Designing an antibody Fv against a winged helix-turn-helix regulator

How can one binder satisfy a surface that is oily in one place and highly charged in the next? This site on a bacterial winged helix-turn-helix transcriptional regulator combines nonpolar helical side chains, acidic loops and several arginines. Covering nonpolar surface is generally favorable, but burying a charge or a backbone polar group strips away water that the binder must replace with a suitable partner.

The target sequence is: MLDEQEINRLAETFKVLGDPTRIKILSALATEELCVCDLAAALELSVSAVSHQLRVLKGARLVKYRREGKNIFYSLDDEHVISLFRLALEHVRHN

The starting Fv is: VH: EVQLVQSGAEVKKPGSSVKVSCKASGGSSSLVTISWVRQAPGQGLEWMGGITLLLDKANYAQKFQGRVTITADESTSTAYMELSSLRSEDTAVYYCARLVFSIGDVVIWGQGTLVTVSS VL: NFMLTQPHSVSESPGKTVTISCTRSSGSISSGRIYWYQQRPGSAPTTVIYRGTNRPSGVPDRFSGSIDSSSNSASLTISGLKTEDEADYYCQSRDVRLGQDVFGGGTKLTVL

Here is the predicted structure of the unmutated complex.
């Protein structure tokens, strides 16, 4: 049996993933690192809406960011997040 | 230290198909996004399409929609580009290139594959 | 889709400085999305600038990239020109919404 803290953390992670807008952001980041402006343009959302969603994703350790000059670029957090996304996508596509 | 190694030159007849491979070797980098770019003799670089491996989703330039199929095999770190209904104007060097995934990466180009279409 | 427009050719003497422009036709140019490639005759392209201003390891510091928002353009600048810099140069950017790469038409650099 998983301990109570592990159960709660795992449940929160899936709750954060259970949003179409956040899935769209993760899907865009599966291709390349993107700034908020590029994500907003690609998804046809406001910069403030995308920034809010990125903050939620960041808090759940699903995305990370790096500074490069005046720009902040977001990417998928690590290989575990990439693997989780891949397996979930494969499952949804399973016939 | 990652390299993209492409399959060898091919001579094809009009109306046939060609399938070019692009294998990532060296280092521990996986294929993330692979673009296919061609260059006819004396011409510039022309983007044909690309694939995002995580999504298993290909995107194509409008000019090639319906004639080009881009796939990948993650287990062998290999991407493929197949061009059908070949014409003499498809004679070109075909390049694969790995797109940047994260900060600090650079685009890495394969060595190119000459495809000659002649009767 | 947008287009990237480059001059067809530029030339300059050894030791001097040349600038190659890359103008985006529609939508704002993004500094994080511009790449520059060098291609010598008979060879595959190689990257000389990534994400607008960065040099890969092994590229001389006399190669630099910049963005000018007011003209909606990127520039590749090569100072201290050497005869080995004679090549074709391409700019490239990605249309994130459409998932498509866009290349400029290329610029032939001649070092006189």
């Amino acid at each position: 049996m998983l301990d109570e803290q592990e159960i709660n953390r795992l449940a929160e992670t899936f709750k954060v993933l259970g949003d179409p807008t956040r899935i769209k952001i993760l899907s865009a980041l599966a291709t390349e690192e993107l700034c908020v402006c590029d994500l907003a343009a690609a998804l046809e959302l406001s910069v403030s809406a995308v920034s809010h969603q990125l903050r939620v994703l960041k808090g759940a350790r699903l995305v990370k960011y790096r500074r490069e000059g005046k720009n902040i670029f977001y990417s998928l957090d690590d290989e575990h997040v990439i693997s989780l996304f891949r397996l979930a996508l494969e499952h949804v596509r399973h016939n | 230290e990652v390299q993209l190694v492409q399959s060898g030159a091919e001579v094809k007849k009009p109306g046939s198909s060609v399938k070019v491979s692009c294998k990532a070797s060296g280092g521990s980098s996986s294929l993330v996004t692979i673009s296919w770019v061609r260059q006819a003799p004396g011409q510039g670089l022309e983007w044909m399409g690309g694939i995002t491996l995580l999504l298993d989703k290909a995107n194509y330039a409008q000019k090639f929609q319906g004639r080009v199929t881009i796939t990948a095999d993650e287990s062998t770190s290999t991407a493929y580009m197949e061009l059908s209904s070949l014409r003499s104007e498809d004679t070109a060097v075909y390049y694969c290139a790995r797109l940047v995934f994260s900060i600090g990466d650079v685009v890495i180009w394969g060595q190119g594959t000459l495809v000659t279409v002649s009767s | 889709n947008f287009m990237l427009t480059q001059p067809h050719s530029v030339s300059e003497s050894p030791g001097k400085t040349v600038t190659i422009s890359c103008t985006r036709s529609s939508g704002s140019i993004s500094s994080g999305r511009i790449y520059w490639y060098q291609q010598r005759p008979g060879s595959a392209p190689t990257t000389v600038i990534y994400r607008g201003t960065n040099r890969p390891s092994g590229v001389p510091d006399r190669f630099s990239g910049s963005i000018d928002s007011s003209s909606n353009s990127a520039s590749l600048t090569i100072s201290g020109l050497k005869t080995e810099d004679e090549a074709d140069y391409y700019c490239q950017s990605r249309d994130v919404r459409l998932g498509q790469d866009v290349f400029g038409g290329g610029t032939k650099l001649t070092v006189l």

Binder residues are labelled VH or VL, and numbering runs sequentially along each chain instead of following an antibody scheme. Every structure here, and every gain, loss or tie, is computed rather than measured. Each variant is made from the best design so far and compared with it.

1. The model suggests that VH L54W lowers affinity relative to the starting design. VH Leu54, in CDR-H2, nestles against target Ala30, Ile82, Phe85 and Arg86. Tryptophan keeps most of this packing but loses Ile82, and the hydrogen bonds from VH Thr33 and Thr52 to target Thr31 disappear. The broad, rigid ring probably fits less well and displaces its neighbors, so leucine stays.

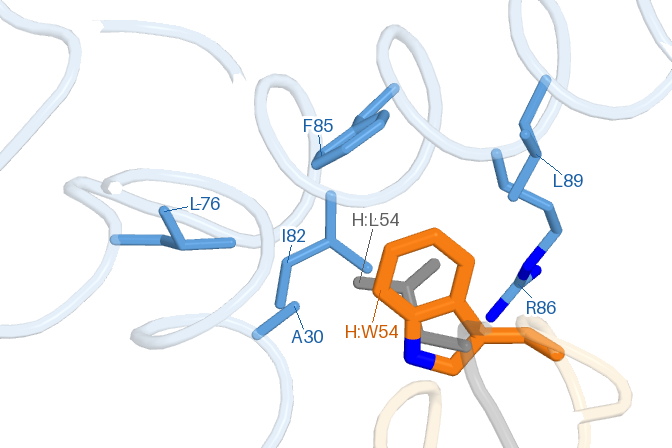
VH L54W is shown with the old side chain in gray, the new one in orange and target residues, including Ala30, Ile82, Phe85 and Arg86, in blue. The close-ups each come from a single predicted structure, whose polar contacts are dashed; the discussion ignores those that don't recur across predictions.

2. The predicted affinity conferred by VH D105N together with VL R33L exceeds that of the starting design. VH position 105, in CDR-H3, has no stable target contact before or after. In CDR-L1, VL Leu33 gives up the arginine's salt bridge to target Glu32 but still rests against Asp38. VH Thr33 and Phe101 gain packing with target Thr31 and Glu33, respectively, while VH Leu54 loses target Phe85. Removing an aspartate may ease the approach to an acidic surface, but neither substitution can be credited alone. Both are carried forward.

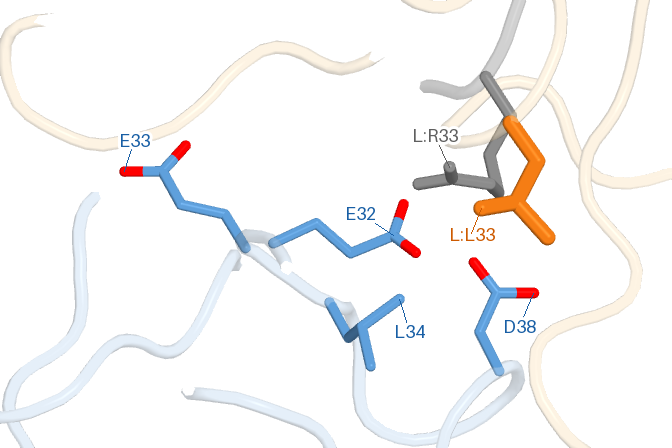
VL R33L is shown with target Glu32, Glu33, Leu34 and Asp38.

3. VL S31I is a predicted regression from the best design so far. At this CDR-L1 position, serine and isoleucine alike only graze target Asn71. VH Ile103 gains contact with target Glu33, but VH Leu31 loses target Ile82, and target Thr31 loses its packing with VH Thr33 and its hydrogen bond with VH Thr52. The added nonpolar bulk seems to find nothing to bury against, and serine is kept.

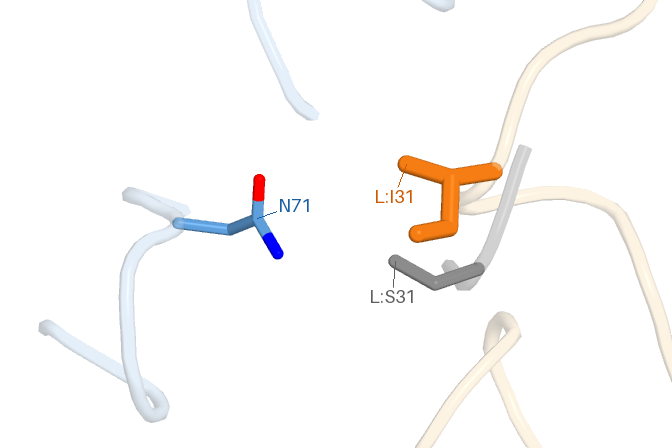
VL S31I is shown beside target Asn71.

4. The VL R51D variant's modelled binding falls far short of the best design so far. VL Arg51, in CDR-L2, forms salt bridges with target Glu33 and Glu68 and lies against Phe73, despite the nearby positive charge of target Arg66. Aspartate loses these interactions and sits close to the similarly charged target Asp38, which also loses its hydrogen bond with VL Ser30. Reversing the charge likely turns net attraction into repulsion, so arginine remains.

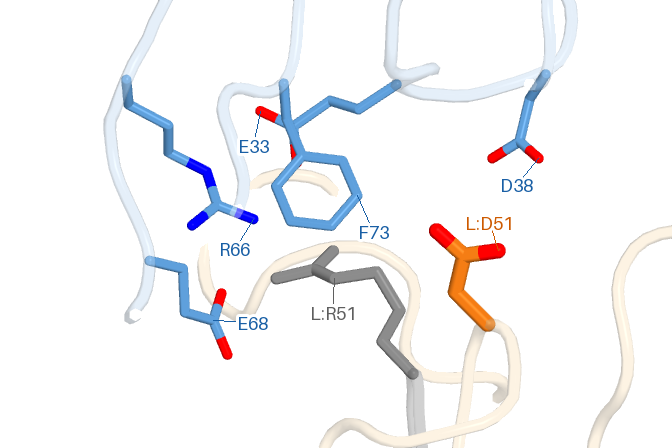
VL R51D is shown among target Glu33, Asp38, Arg66, Glu68 and Phe73.

5. The model suggests that VH F101Q leaves affinity higher than before. In CDR-H3, VH Phe101 simply leans on target Glu33, whereas glutamine hydrogen-bonds to the backbone of target Leu29 and Ala30 and packs against Glu32. VH Asn105 also gains a hydrogen bond to the target Glu33 backbone, and VH Leu54 recovers target Phe85. An amide can satisfy backbone polar groups that a phenyl ring cannot, which plausibly explains the gain. The substitution is carried forward.

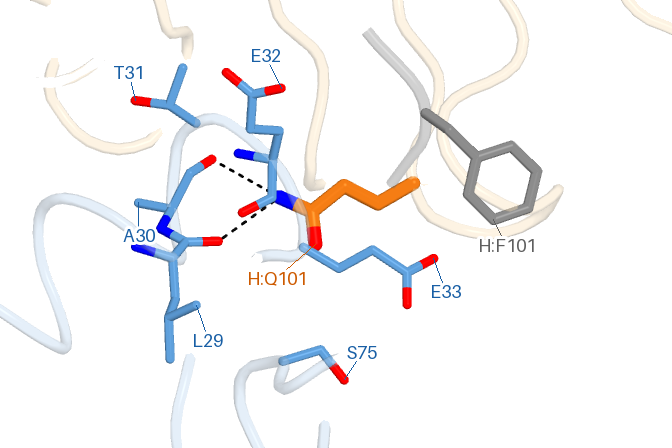
VH F101Q is shown near target Leu29, Ala30, Glu32 and Glu33, with the old binder overlaid on the new pose.

6. The computed affinity with VH L31H trails that of the best design so far. VH Leu31, in CDR-H1, touches target Leu76 and Ile82, while histidine reaches only Ile82. New packing appears elsewhere, at target Glu32, Arg66 and Glu68, but VH Thr33 and Thr52 lose their hydrogen bonds to target Thr31, and VH Gln101 slips off target Glu32. A polar ring is probably a poorer partner for this aliphatic patch, and leucine stays.

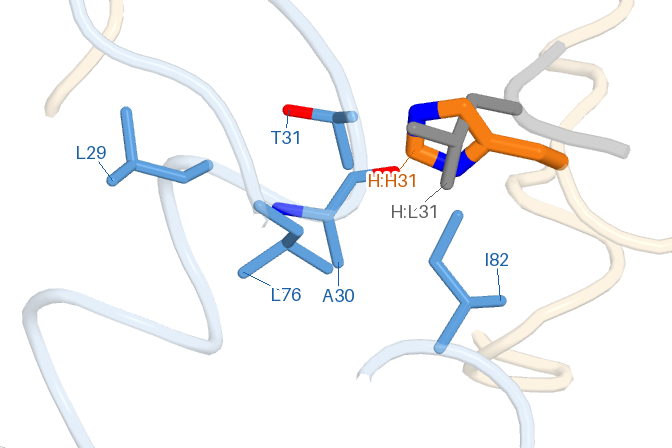
VH L31H is shown with target Thr31, Leu76 and Ile82.

7. VH L55R is predicted to be a large step back from the best design so far. VH Leu55, in CDR-H2, covers target Ala30 and Phe85 while its backbone hydrogen-bonds to target Arg93. The arginine variant cannot be placed reliably on the target, so its contacts are unknown. A positive charge on nonpolar surface, close to another arginine, is a plausible cause of the loss. Leucine is retained.

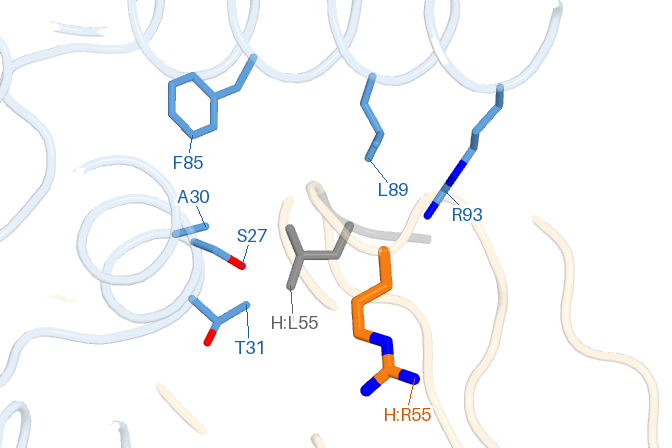
VH L55R is shown with target Ala30, Phe85, Leu89 and Arg93.

8. In predicted binding, the VH T52L variant greatly underperforms the best design so far. VH Thr52, in CDR-H2, fits against target Ala30 and Thr31 and hydrogen-bonds to the latter. Leucine, larger and lacking a hydroxyl, keeps only the Thr31 packing. VH Val100 gains contact with target Glu32, but VH Thr33 loses its hydrogen bond, and VH Leu54 and Leu55 lose target Ile82 and Ala30, respectively. The extra bulk may pry the loop away, so threonine stays.

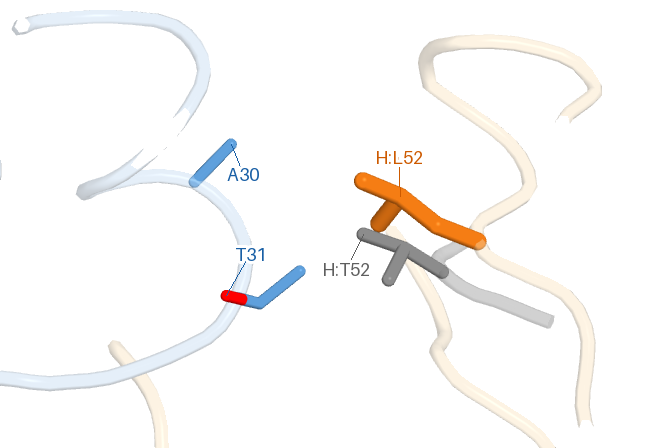
VH T52L is shown beside target Ala30 and Thr31.

9. The model suggests that VL R94L leaves affinity far lower than before. VL Arg94, in CDR-L3, pairs its charge with target Glu32 and touches Thr31. Leucine lies against Glu32 with no charge to offer. The VH Thr52 hydrogen bond also goes, as does the packing of VL Val96 with target Leu34 and of VL Arg97 with target Ala42. With VL Arg33 already replaced, the glutamate is probably left covered but uncompensated. Arginine is kept.

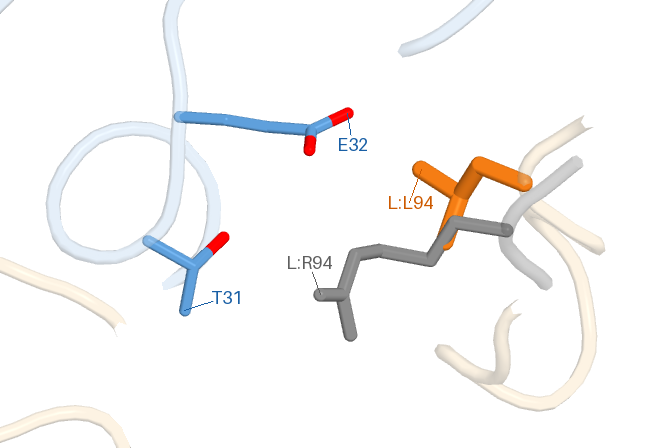
VL R94L is shown beside target Thr31 and Glu32.

10. The expected affinity with VH D56T roughly equals that of the best design so far. Aspartate and threonine at this CDR-H2 position each merely brush target Arg93. Opposite charges can be neighbors without forming a useful salt bridge, which may be why removing this one matters little. The substitution is not adopted.

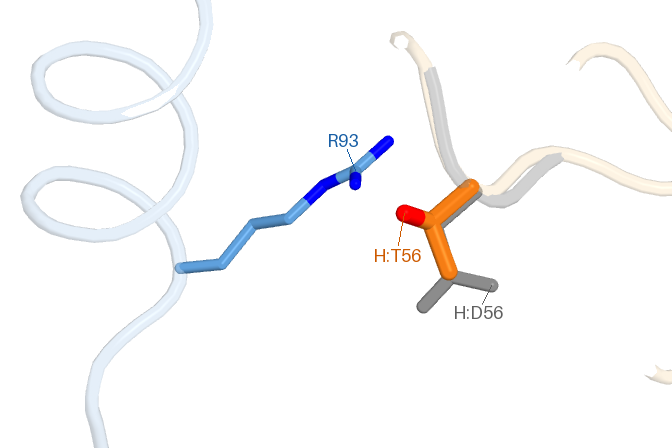
VH D56T is shown near target Arg93.

11. VH S30L is a predicted improvement on the best design so far. VH Ser30, in CDR-H1, scarcely reaches target Ile82 and Arg86, whereas leucine settles against both, with no other contact changes. The longer side chain probably buries more nonpolar surface, and even an arginine offers some along its hydrocarbon stem. The substitution is carried forward.

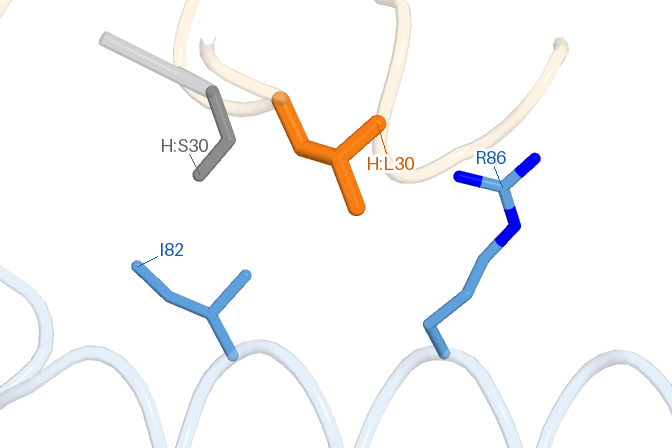
VH S30L is shown with target Ile82 and Arg86.

12. The VH Q101G variant underperforms the best design so far in modelled binding. VH Gln101 hydrogen-bonds to the backbone of target Leu29 and Ala30 and lies against Thr31 and Glu32. Glycine leaves only a faint touch on target Glu33, and VH Thr33 loses its bond to the target Thr31 backbone. The missing amide and packing likely account for the loss, perhaps along with a more flexible loop. Glutamine stays.

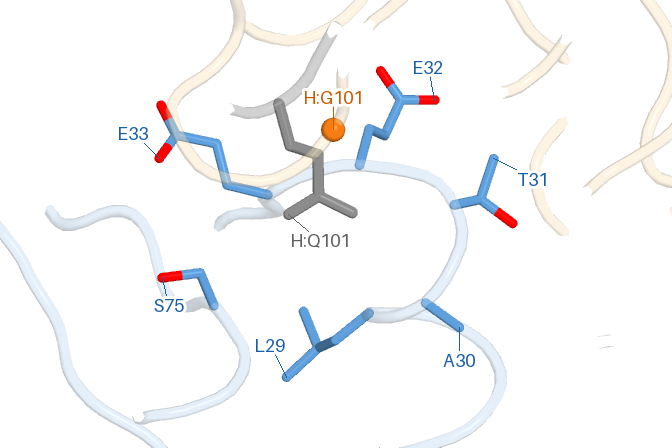
VH Q101G is shown with target Leu29, Ala30, Thr31, Glu32 and Glu33.

13. The model suggests that VH Q101F, a return to the original residue, lowers affinity. Phenylalanine forfeits glutamine's hydrogen bonds to the target backbone and only skims target Glu32, Glu33 and Arg66. VL Asn54 gains packing with target Glu68, but VH Asn105 loses its hold on target Glu32 and Glu33. Since both a tiny residue and a bulky one fall short, polar chemistry seems to matter more here than size. Glutamine is again retained.

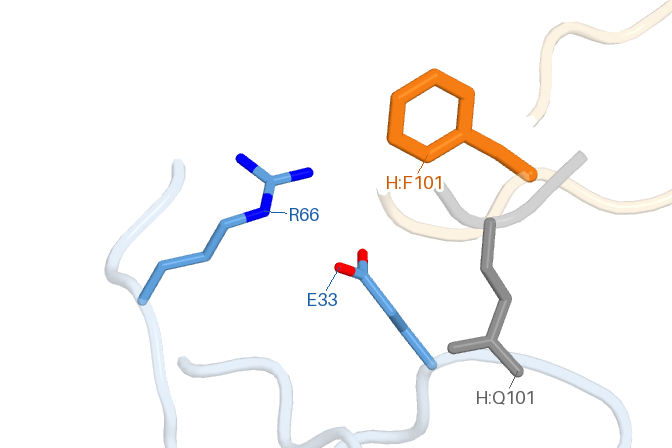
VH Q101F is shown near target Glu33 and Arg66, with the old binder overlaid on the new pose.

14. The predicted affinity conferred by VL I34L exceeds that of the best design so far. Neither residue at this CDR-L1 position makes lasting contact with the target, so the contacts do not explain the gain. Moving the side chain's branch point might adjust how the loop is supported, but that is conjecture. The substitution is carried forward.

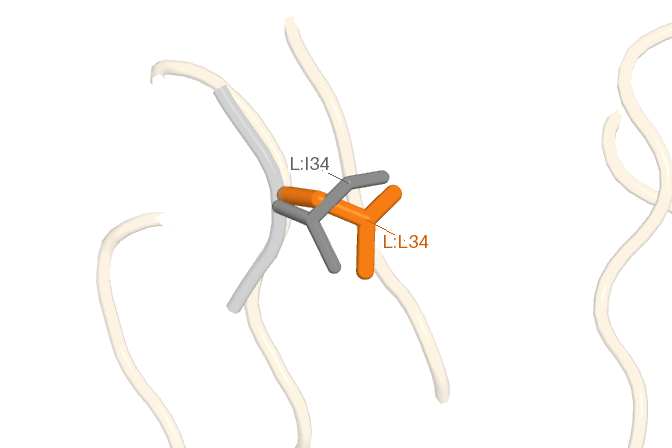
VL I34L is shown with no target residue near enough to draw.

15. VH L55D combined with VL R97M is a large predicted regression from the best design so far. Beforehand, VH Leu55 covers target Ala30 and Phe85, and VL Arg97, in CDR-L3, rests against target Ala42 and Glu44. The variant yields no trustworthy bound structure. A charge at VH position 55 is suspect, given the similar result with L55R, but losing an arginine near a glutamate could also contribute. Neither substitution is kept.

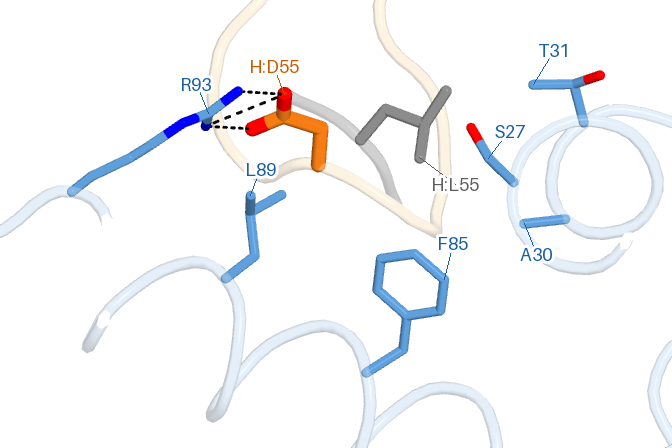
VH L55D is shown with target Ala30, Phe85, Leu89 and Arg93.

The best design overall is variant 14, which carries VH S30L, F101Q and D105N with VL R33L and I34L. It is predicted to bind far better than the starting design, and its interface is modelled with confidence.

Its sequence is: VH: EVQLVQSGAEVKKPGSSVKVSCKASGGSSLLVTISWVRQAPGQGLEWMGGITLLLDKANYAQKFQGRVTITADESTSTAYMELSSLRSEDTAVYYCARLVQSIGNVVIWGQGTLVTVSS VL: NFMLTQPHSVSESPGKTVTISCTRSSGSISSGLLYWYQQRPGSAPTTVIYRGTNRPSGVPDRFSGSIDSSSNSASLTISGLKTEDEADYYCQSRDVRLGQDVFGGGTKLTVL

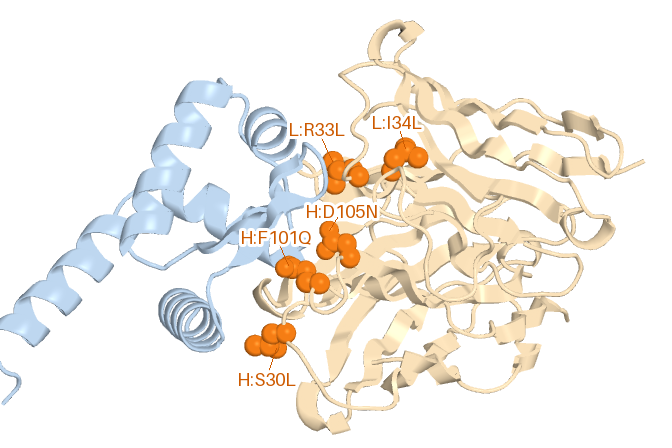
The final complex is shown with the target in pale blue, the binder in pale orange and the side chains that differ from the start as orange spheres.

Against this target, the predictions favor aliphatic side chains over the helical patch formed by target Ala30, Ile82, Phe85 and Arg86. Leucines at VH positions 30, 31, 54 and 55 supply that packing, with framework VH Glu74 adding a salt bridge to Arg86. Along target Leu29 to Glu33, they favor neutral polar residues: VH Thr33, Gln101 and Asn105 hydrogen-bond to the backbone, and the small VH Thr52 fits closely, although its own hydrogen bond is absent from the final model. Target Glu68 and Glu32 call for positive partners, provided by VL Arg51 and Arg94.

The predictions disfavor giving up those arginines, adding bulk at VH 52 or 54, placing histidine at VH 31 or charge at VH 55, and removing the amide at VH 101. They reward added nonpolar bulk where it reaches a matching surface, as at VH 30, and penalize it at VL 31, where it finds none.